# Fitting a nanobody to a phage head-tail adaptor

A site built from strands and loops poses a mixed chemical problem. Its polar groups give up water when a binder arrives and need new hydrogen-bond partners, while its nonpolar surfaces need a close fit. The target here was an SPP1 family predicted phage head-tail adaptor from an unclassified Bosea, possibly a single domain of it.

Target sequence: MLAAGTLFHTITIERETKTRTPSRGTVSAWTEIATTRAEVVKSSSADFTTGFGTAQQGTVIFRIRWREGLTTADRIVFNGRAHQIKEIAEIGRRVGLEIRAVALS

Starting nanobody: QVQLVESGGRLVQTGGSLRLSCAASGDTFSIELMGWFRQAPGKEREFVAAIDFRRRTTYYADSVAGRFTISRDNAKNTVALQMNSLKPEDTAIYYCAASVTADDLDDYDYWGQGTQVTVSS

Computed backbone of the complex, before any changes:
Amino acid sequence: MLAAGTLFHTITIERETKTRTPSRGTVSAWTEIATTRAEVVKSSSADFTTGFGTAQQGTVIFRIRWREGLTTADRIVFNGRAHQIKEIAEIGRRVGLEIRAVALS
Amino acid sequence: QVQLVESGGRLVQTGGSLRLSCAASGDTFSIELMGWFRQAPGKEREFVAAIDFRRRTTYYADSVAGRFTISRDNAKNTVALQMNSLKPEDTAIYYCAASVTADDLDDYDYWGQGTQVTVSS
């Protein structure tokens, strides 16, 4: 459910590739694939653990307008902190996405 | 003619978090790449993270991937390094660097003077 006026926050969605430097080191590269408005729901309860695992400390629910192509290999940067996407659920028929994510660290 | 000034280095506990900032001034419109390096006593300076403004891509050394996040601040002339889950091994002087090209993550035109980060046990 994407209520009007709830998308107050801005998030960046990033996609990883692995790459090598000229110094022969391997680095993780994360490319911005979208910047979008989001509703942010902090502090998990069992209610937005959709299943089969244990709710983790630091779980955040992001709700955004629908977009295709997002996977759990992507991540969300919010307030300068990366969040690993754990689950993506469609809201309505292409209305939005509800994304359960956990802050990295 | 670009000047880089780091800030935010301090003493923190193992497991703690710290945010470094690097402010660029001067002819900053030519900068395509900004990054962070670190040097611990007795060791060579090593790559930590970089942000390529043109390709909108961030890069992380494997040793910090998942714990550190580089981002551009609202002012566009400032980049930040958010450091989480800090370990004693992260203790070093952290240097900001900038380049007019994004072709080489190891070769930068401009360097700051560094900010000390110390992670205690």

All structures and outcomes below came from computed predictions of the interface, not from measurements. Residues are numbered sequentially along each chain rather than by an antibody scheme.

Initially, the binder's CDR2 loop and neighbouring Tyr60 lay along the target strand from Ser28 to Glu32, while CDR3 met the target loop around Thr21 and Ser23. Each variant introduced replacements into the best binder so far, called the template.

## 1. Positions 55 and 104

The first variant had lysine in place of Arg55 and leucine in place of Asp104. The old residues only grazed target Thr31 and Pro22, respectively. The result was approximate parity in predicted affinity, and the template stayed. Lys55 still brushed Thr31, and Leu104 found no lasting partner, suggesting that both positions were peripheral in this design.

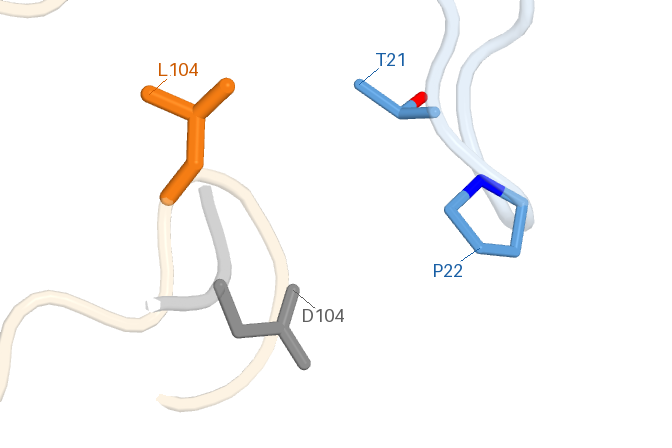
Leucine in place of Asp104 near target Thr21 and Pro22, with the old side chain gray, the new one orange and target residues blue. Only one of the repeated predictions is pictured each time, with dashes for its possible hydrogen bonds; the text counts only contacts that most of the models share.

## 2. Positions 56 and 105

Serine went in place of Arg56, which had a salt bridge and a backbone hydrogen bond to target Glu32, and arginine in place of Leu105, which rested on target Thr21. This form was predicted to perform worse than the template. It could not be placed reliably on the target. Loss of the charge pair was a plausible cause, though either replacement could have contributed.

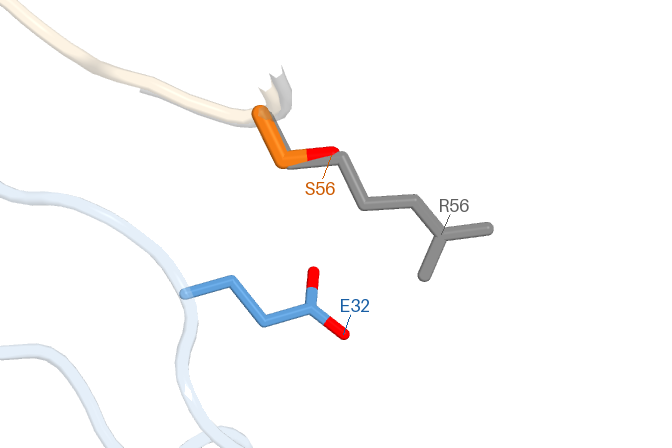
Serine in place of Arg56 near target Glu32, overlaid on the template's pose.

## 3. Positions 58 and 106

The binder received arginine in place of Thr58, which hydrogen-bonded to the backbone of target Trp30, and isoleucine in place of Asp106, which hydrogen-bonded to target Ser23. Its modelled grip tightened, and this variant became the template.

Arg58 kept the backbone-to-backbone bond and formed a salt bridge with target Glu14. Ile106 had no regular partner, but binder Asp62 gained a backbone bond to target Thr26. The new interactions may have outweighed those lost.

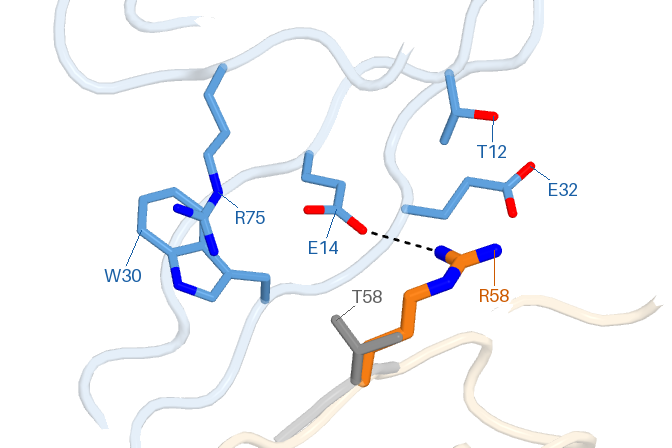
Arginine in place of Thr58 near target Glu14 and Trp30.

## 4. Positions 57 and 105

This variant carried serine in place of Thr57, which lay against target Thr31 and hydrogen-bonded to it, and valine in place of Leu105, which now just skimmed target Val27. According to the structural model, the pair greatly decreased binding. No dependable arrangement emerged. Each replacement removed a carbon, so poorer packing was a possible cause.

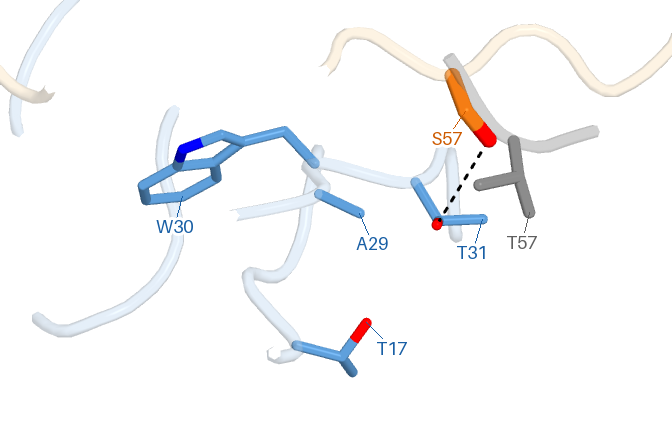
Serine in place of Thr57 near target Ala29 and Thr31.

## 5. Positions 55 and 57

Asparagine stood in place of Arg55, which sat near the similarly charged target Arg20, and serine in place of Thr57, the partner of target Thr31. These replacements were expected to make binding weaker. The binder's placement was uncertain. Any relief of repulsion apparently failed to compensate, perhaps because serine kept threonine's hydroxyl but lacked its methyl group.

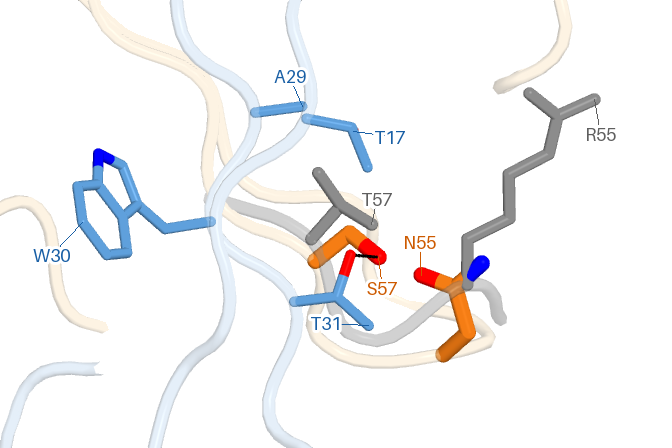
Serine in place of Thr57 and asparagine in place of Arg55, with target Ala29 and Thr31.

## 6. Positions 56 and 104

Valine went in place of Arg56, which paired with target Glu32, and glycine in place of Asp104, which had no persistent contact. Under these replacements, computed affinity moved downward. The new contacts could not be assigned, but valine had no charge to offer glutamate, and glycine may have made CDR3 more flexible.

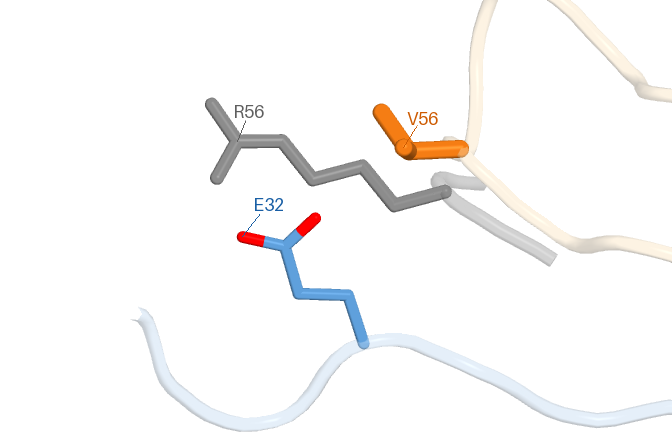
Valine in place of Arg56 near target Glu32.

## 7. Positions 59 and 103

The variant had asparagine in place of Tyr59, which leaned on target Ala29, and lysine in place of Asp103, which lacked a regular partner. The result was a large loss of predicted affinity. No clear binding mode remained. Small, polar asparagine probably could not cover the surface that the ring had, although the charge reversal may also have mattered.

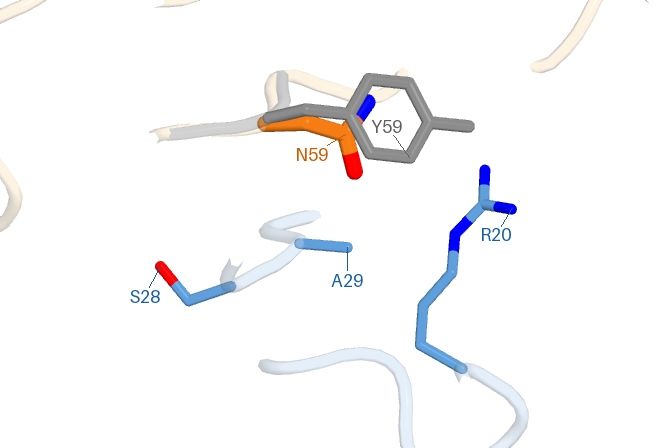
Asparagine in place of Tyr59 near target Ser28 and Ala29, overlaid on the template's pose.

## 8. Positions 57 and 58

Serine in place of Thr57 came with leucine in place of Arg58, altering the partners of target Thr31 and Glu14. This form was predicted to perform far worse than the template. Its orientation was unresolved. Leucine could not form the salt bridge, but the serine, common to variants 4 and 5 as well, was at least as likely a cause.

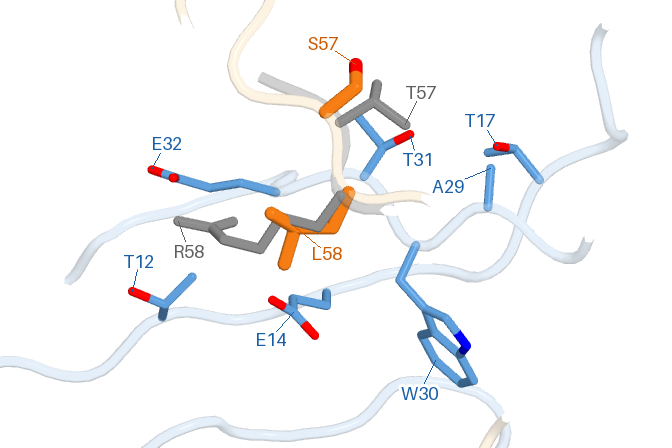
Leucine in place of Arg58 and serine in place of Thr57, with target Glu14, Trp30 and Thr31.

## 9. Positions 59 and 104

The binder received isoleucine in place of Tyr59, which covered target Ala29, and threonine in place of Asp104, which made no consistent contact. Its modelled grip loosened. No trustworthy complex was obtained, though the result hinted that a branched hydrophobic group could not stand in for tyrosine.

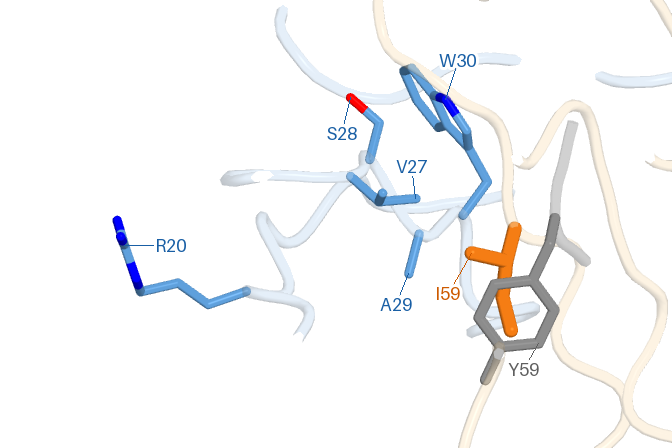
Isoleucine in place of Tyr59 near target Val27 and Ala29.

## 10. Positions 104 and 106

This variant carried asparagine in place of Asp104 and valine in place of Ile106. Neither old residue steadily engaged the target. According to the structural model, the pair increased binding, and both entered the template.

Asn104 settled against target Pro22, and Val106 against target Ser23 and Arg24. Between them, binder Leu105 gained packing with target Thr21 and Ser23 and a backbone bond to Pro22. Removing a charge and trimming a side chain may together have let CDR3 approach more closely.

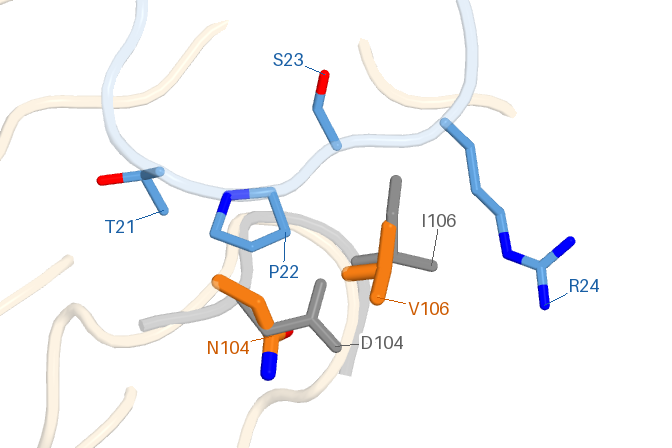
Valine in place of Ile106 and asparagine in place of Asp104, with target Thr21 through Arg24.

## 11. Positions 56 and 57

Tyrosine went in place of Arg56 and phenylalanine in place of Thr57, the respective partners of target Glu32 and Thr31. Adding these rings was expected to make binding much weaker. The binder found no convincing position. Both polar side-chain interactions were presumably lost, and the extra bulk may have obstructed strand pairing.

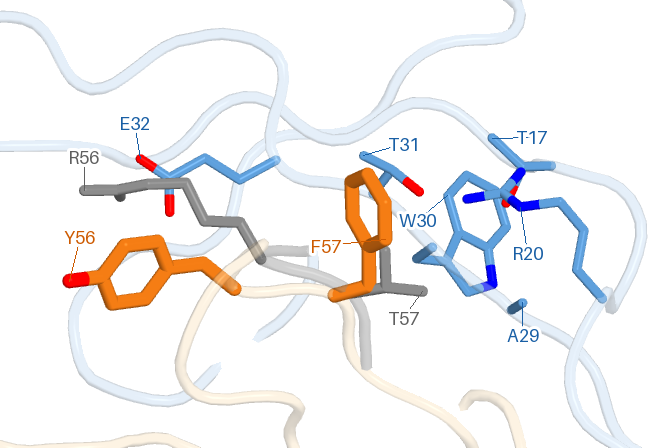
Phenylalanine in place of Thr57 and tyrosine in place of Arg56 near target Thr31 and Glu32, overlaid on the template's pose.

## 12. Positions 52 and 58

Asparagine stood in place of Asp52, which had no stable target partner, and threonine in place of Arg58, which bonded to target Glu14 and Trp30. Computed affinity moved sharply downward. The geometry was too uncertain to explain why. Threonine had been accommodated in the starting design, so an indirect effect of losing Asp52 was possible alongside the missing salt bridge.

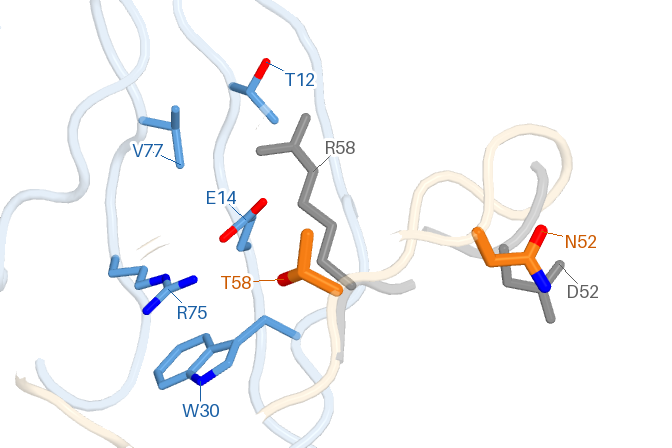
Threonine in place of Arg58 and asparagine in place of Asp52, with target Glu14 and Trp30.

## 13. Positions 58 and 108

The variant had glycine in place of Arg58, the partner of target Glu14 and Trp30, and methionine in place of Tyr108, which made no sustained contact. The result was a large gain in predicted affinity, and this became the template.

Gly58 kept the backbone bond to Trp30 without the salt bridge, and Met108 remained unengaged. Binder Thr57 gained packing against target Ala29, while binder Val106 lost its contact with target Arg24. Glycine may have let the strands sit closer, although an indirect contribution from methionine could not be excluded.

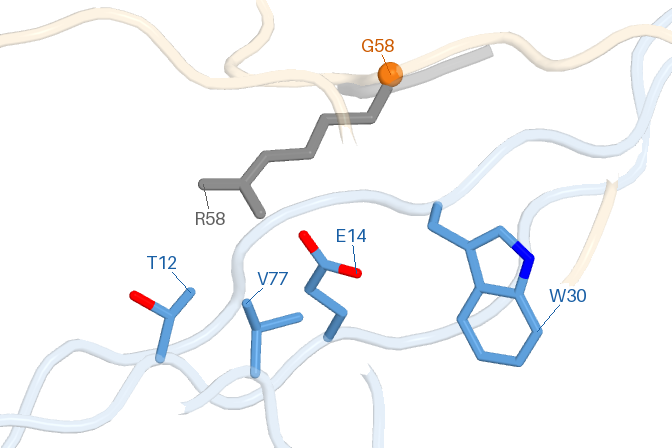
Glycine in place of Arg58 near target Glu14 and Trp30.

## 14. Positions 56 and 57

Asparagine went in place of both Arg56, which paired with target Glu32, and Thr57, which contacted target Ala29 and Thr31. This form was predicted to perform far worse than the template. Its contacts were indeterminate. Polarity alone seemed a poor substitute for arginine's charge and reach or threonine's branched shape.

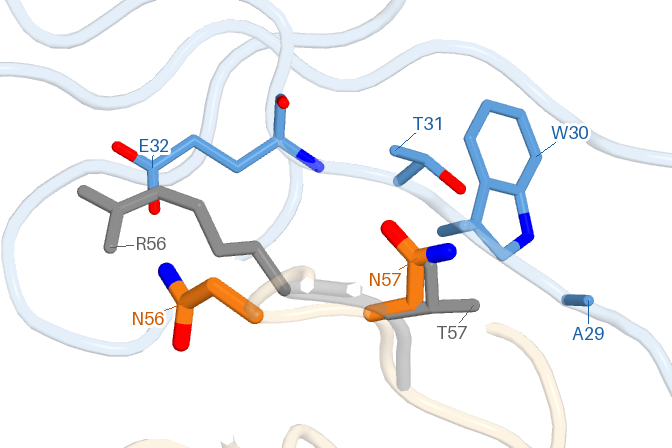
Asparagines in place of Thr57 and Arg56 near target Ala29 through Glu32, overlaid on the template's pose.

## 15. Positions 57 and 58

The binder received isoleucine in place of Thr57, which engaged target Ala29 and Thr31, and threonine in place of Gly58, the backbone partner of target Trp30. Its modelled grip loosened greatly.

Ile57 only brushed target Ala29, Trp30 and Thr31, and the hydrogen bond to Thr31 disappeared. Thr58 kept the backbone pairing and added another bond to Trp30, while binder Thr69 met target Gly80. These additions apparently could not offset a poorer fit along the strand.

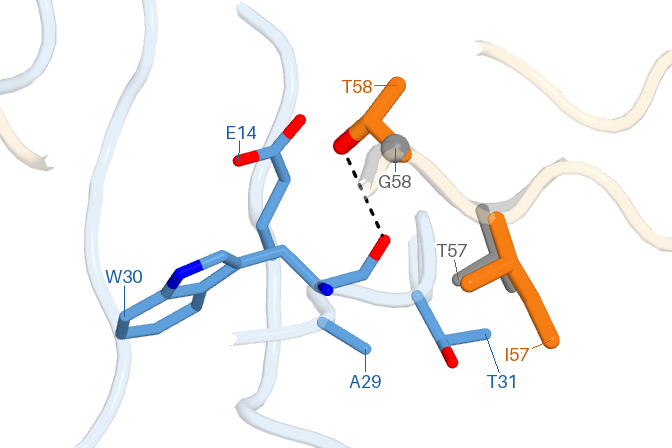
Isoleucine in place of Thr57 and threonine in place of Gly58, with target Ala29, Trp30 and Thr31.

## 16. Positions 56 and 59

This variant carried tyrosine in place of Arg56, the partner of target Glu32, and phenylalanine in place of Tyr59, which now lay against target Thr19, Thr21 and Ala29. According to the structural model, binding decreased steeply. No reliable placement was found. Since phenylalanine preserved the ring, the lost salt bridge seemed the likelier cause, though the hydroxyl was not tested alone.

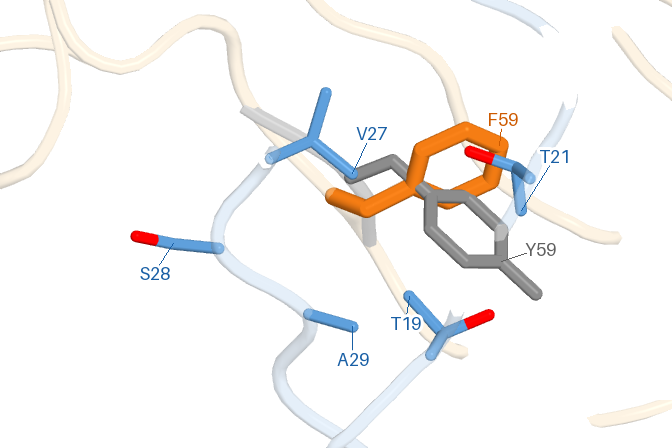
Phenylalanine in place of Tyr59 near target Thr19, Thr21 and Ala29, overlaid on the template's pose.

## 17. Positions 59 and 104

Serine stood in place of Tyr59, which covered target Thr19, Thr21 and Ala29, and valine in place of Asn104, which touched target Pro22. These replacements were expected to make binding far weaker. The complex was poorly defined. Serine was probably too short to span the tyrosine's patch, and valine may have disturbed CDR3.

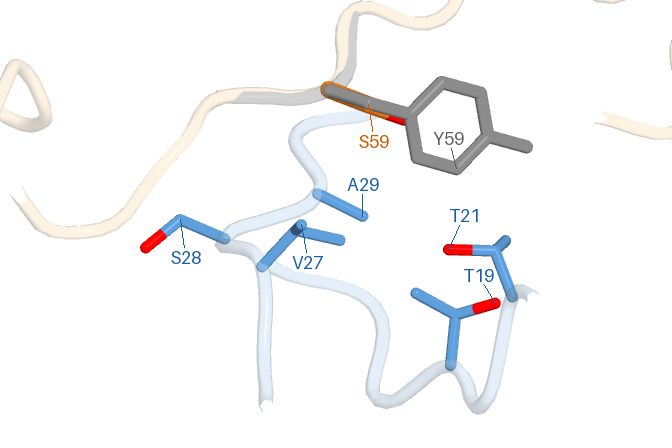
Serine in place of Tyr59 near target Thr19, Thr21 and Ala29, overlaid on the template's pose.

## 18. Positions 56 and 58

Glutamine went in place of Arg56, which paired with target Glu32, and arginine in place of Gly58, which bonded to target Trp30. Computed affinity moved far downward. No credible arrangement emerged. A positive charge at position 58 apparently could not make up for losing the one at 56, and any advantage of glycine was also surrendered.

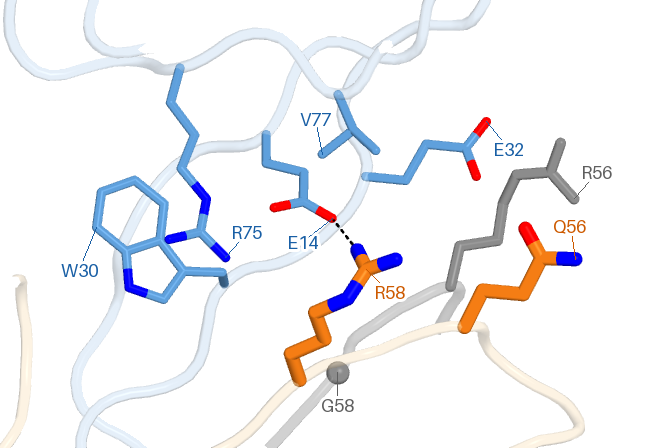
Arginine in place of Gly58 and glutamine in place of Arg56, with target Glu14, Trp30 and Glu32.

## What the predictions favored

The best design was variant 13: QVQLVESGGRLVQTGGSLRLSCAASGDTFSIELMGWFRQAPGKEREFVAAIDFRRRTGYYADSVAGRFTISRDNAKNTVALQMNSLKPEDTAIYYCAASVTADNLVDMDYWGQGTQVTVSS

It differed from the start by glycine in place of Thr58, asparagine in place of Asp104, valine in place of Asp106 and methionine in place of Tyr108. Its predicted binding was far better, and its interface was modelled with confidence.

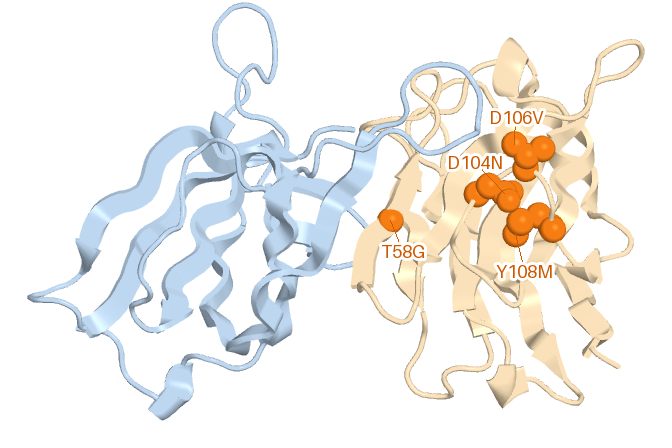
The final complex, with the target pale blue, the binder pale orange and side chains that differ from the start as orange spheres.

The predictions favored a binder whose backbone at positions 56, 58 and 60 paired with target Glu32, Trp30 and Ser28. Along that stretch, they favored a long, positive Arg56 for target Glu32, a branched, hydroxyl-bearing Thr57 for target Ala29 and Thr31, a minimal Gly58, and an aromatic Tyr59 over target Thr19, Thr21 and Ala29. Binder Tyr60 rested on target Trp30 but, like the other framework contacts, was never varied.

In CDR3, the preference was for neutral Asn104 and aliphatic Leu105 and Val106 against the target loop from Thr21 to Ser23. Because replacements came in pairs, these individual preferences remained inferences. Taken together, the predictions argued against removing the charge at binder position 56, reshaping Thr57 even slightly, restoring a side chain at 58 or giving up the ring at 59.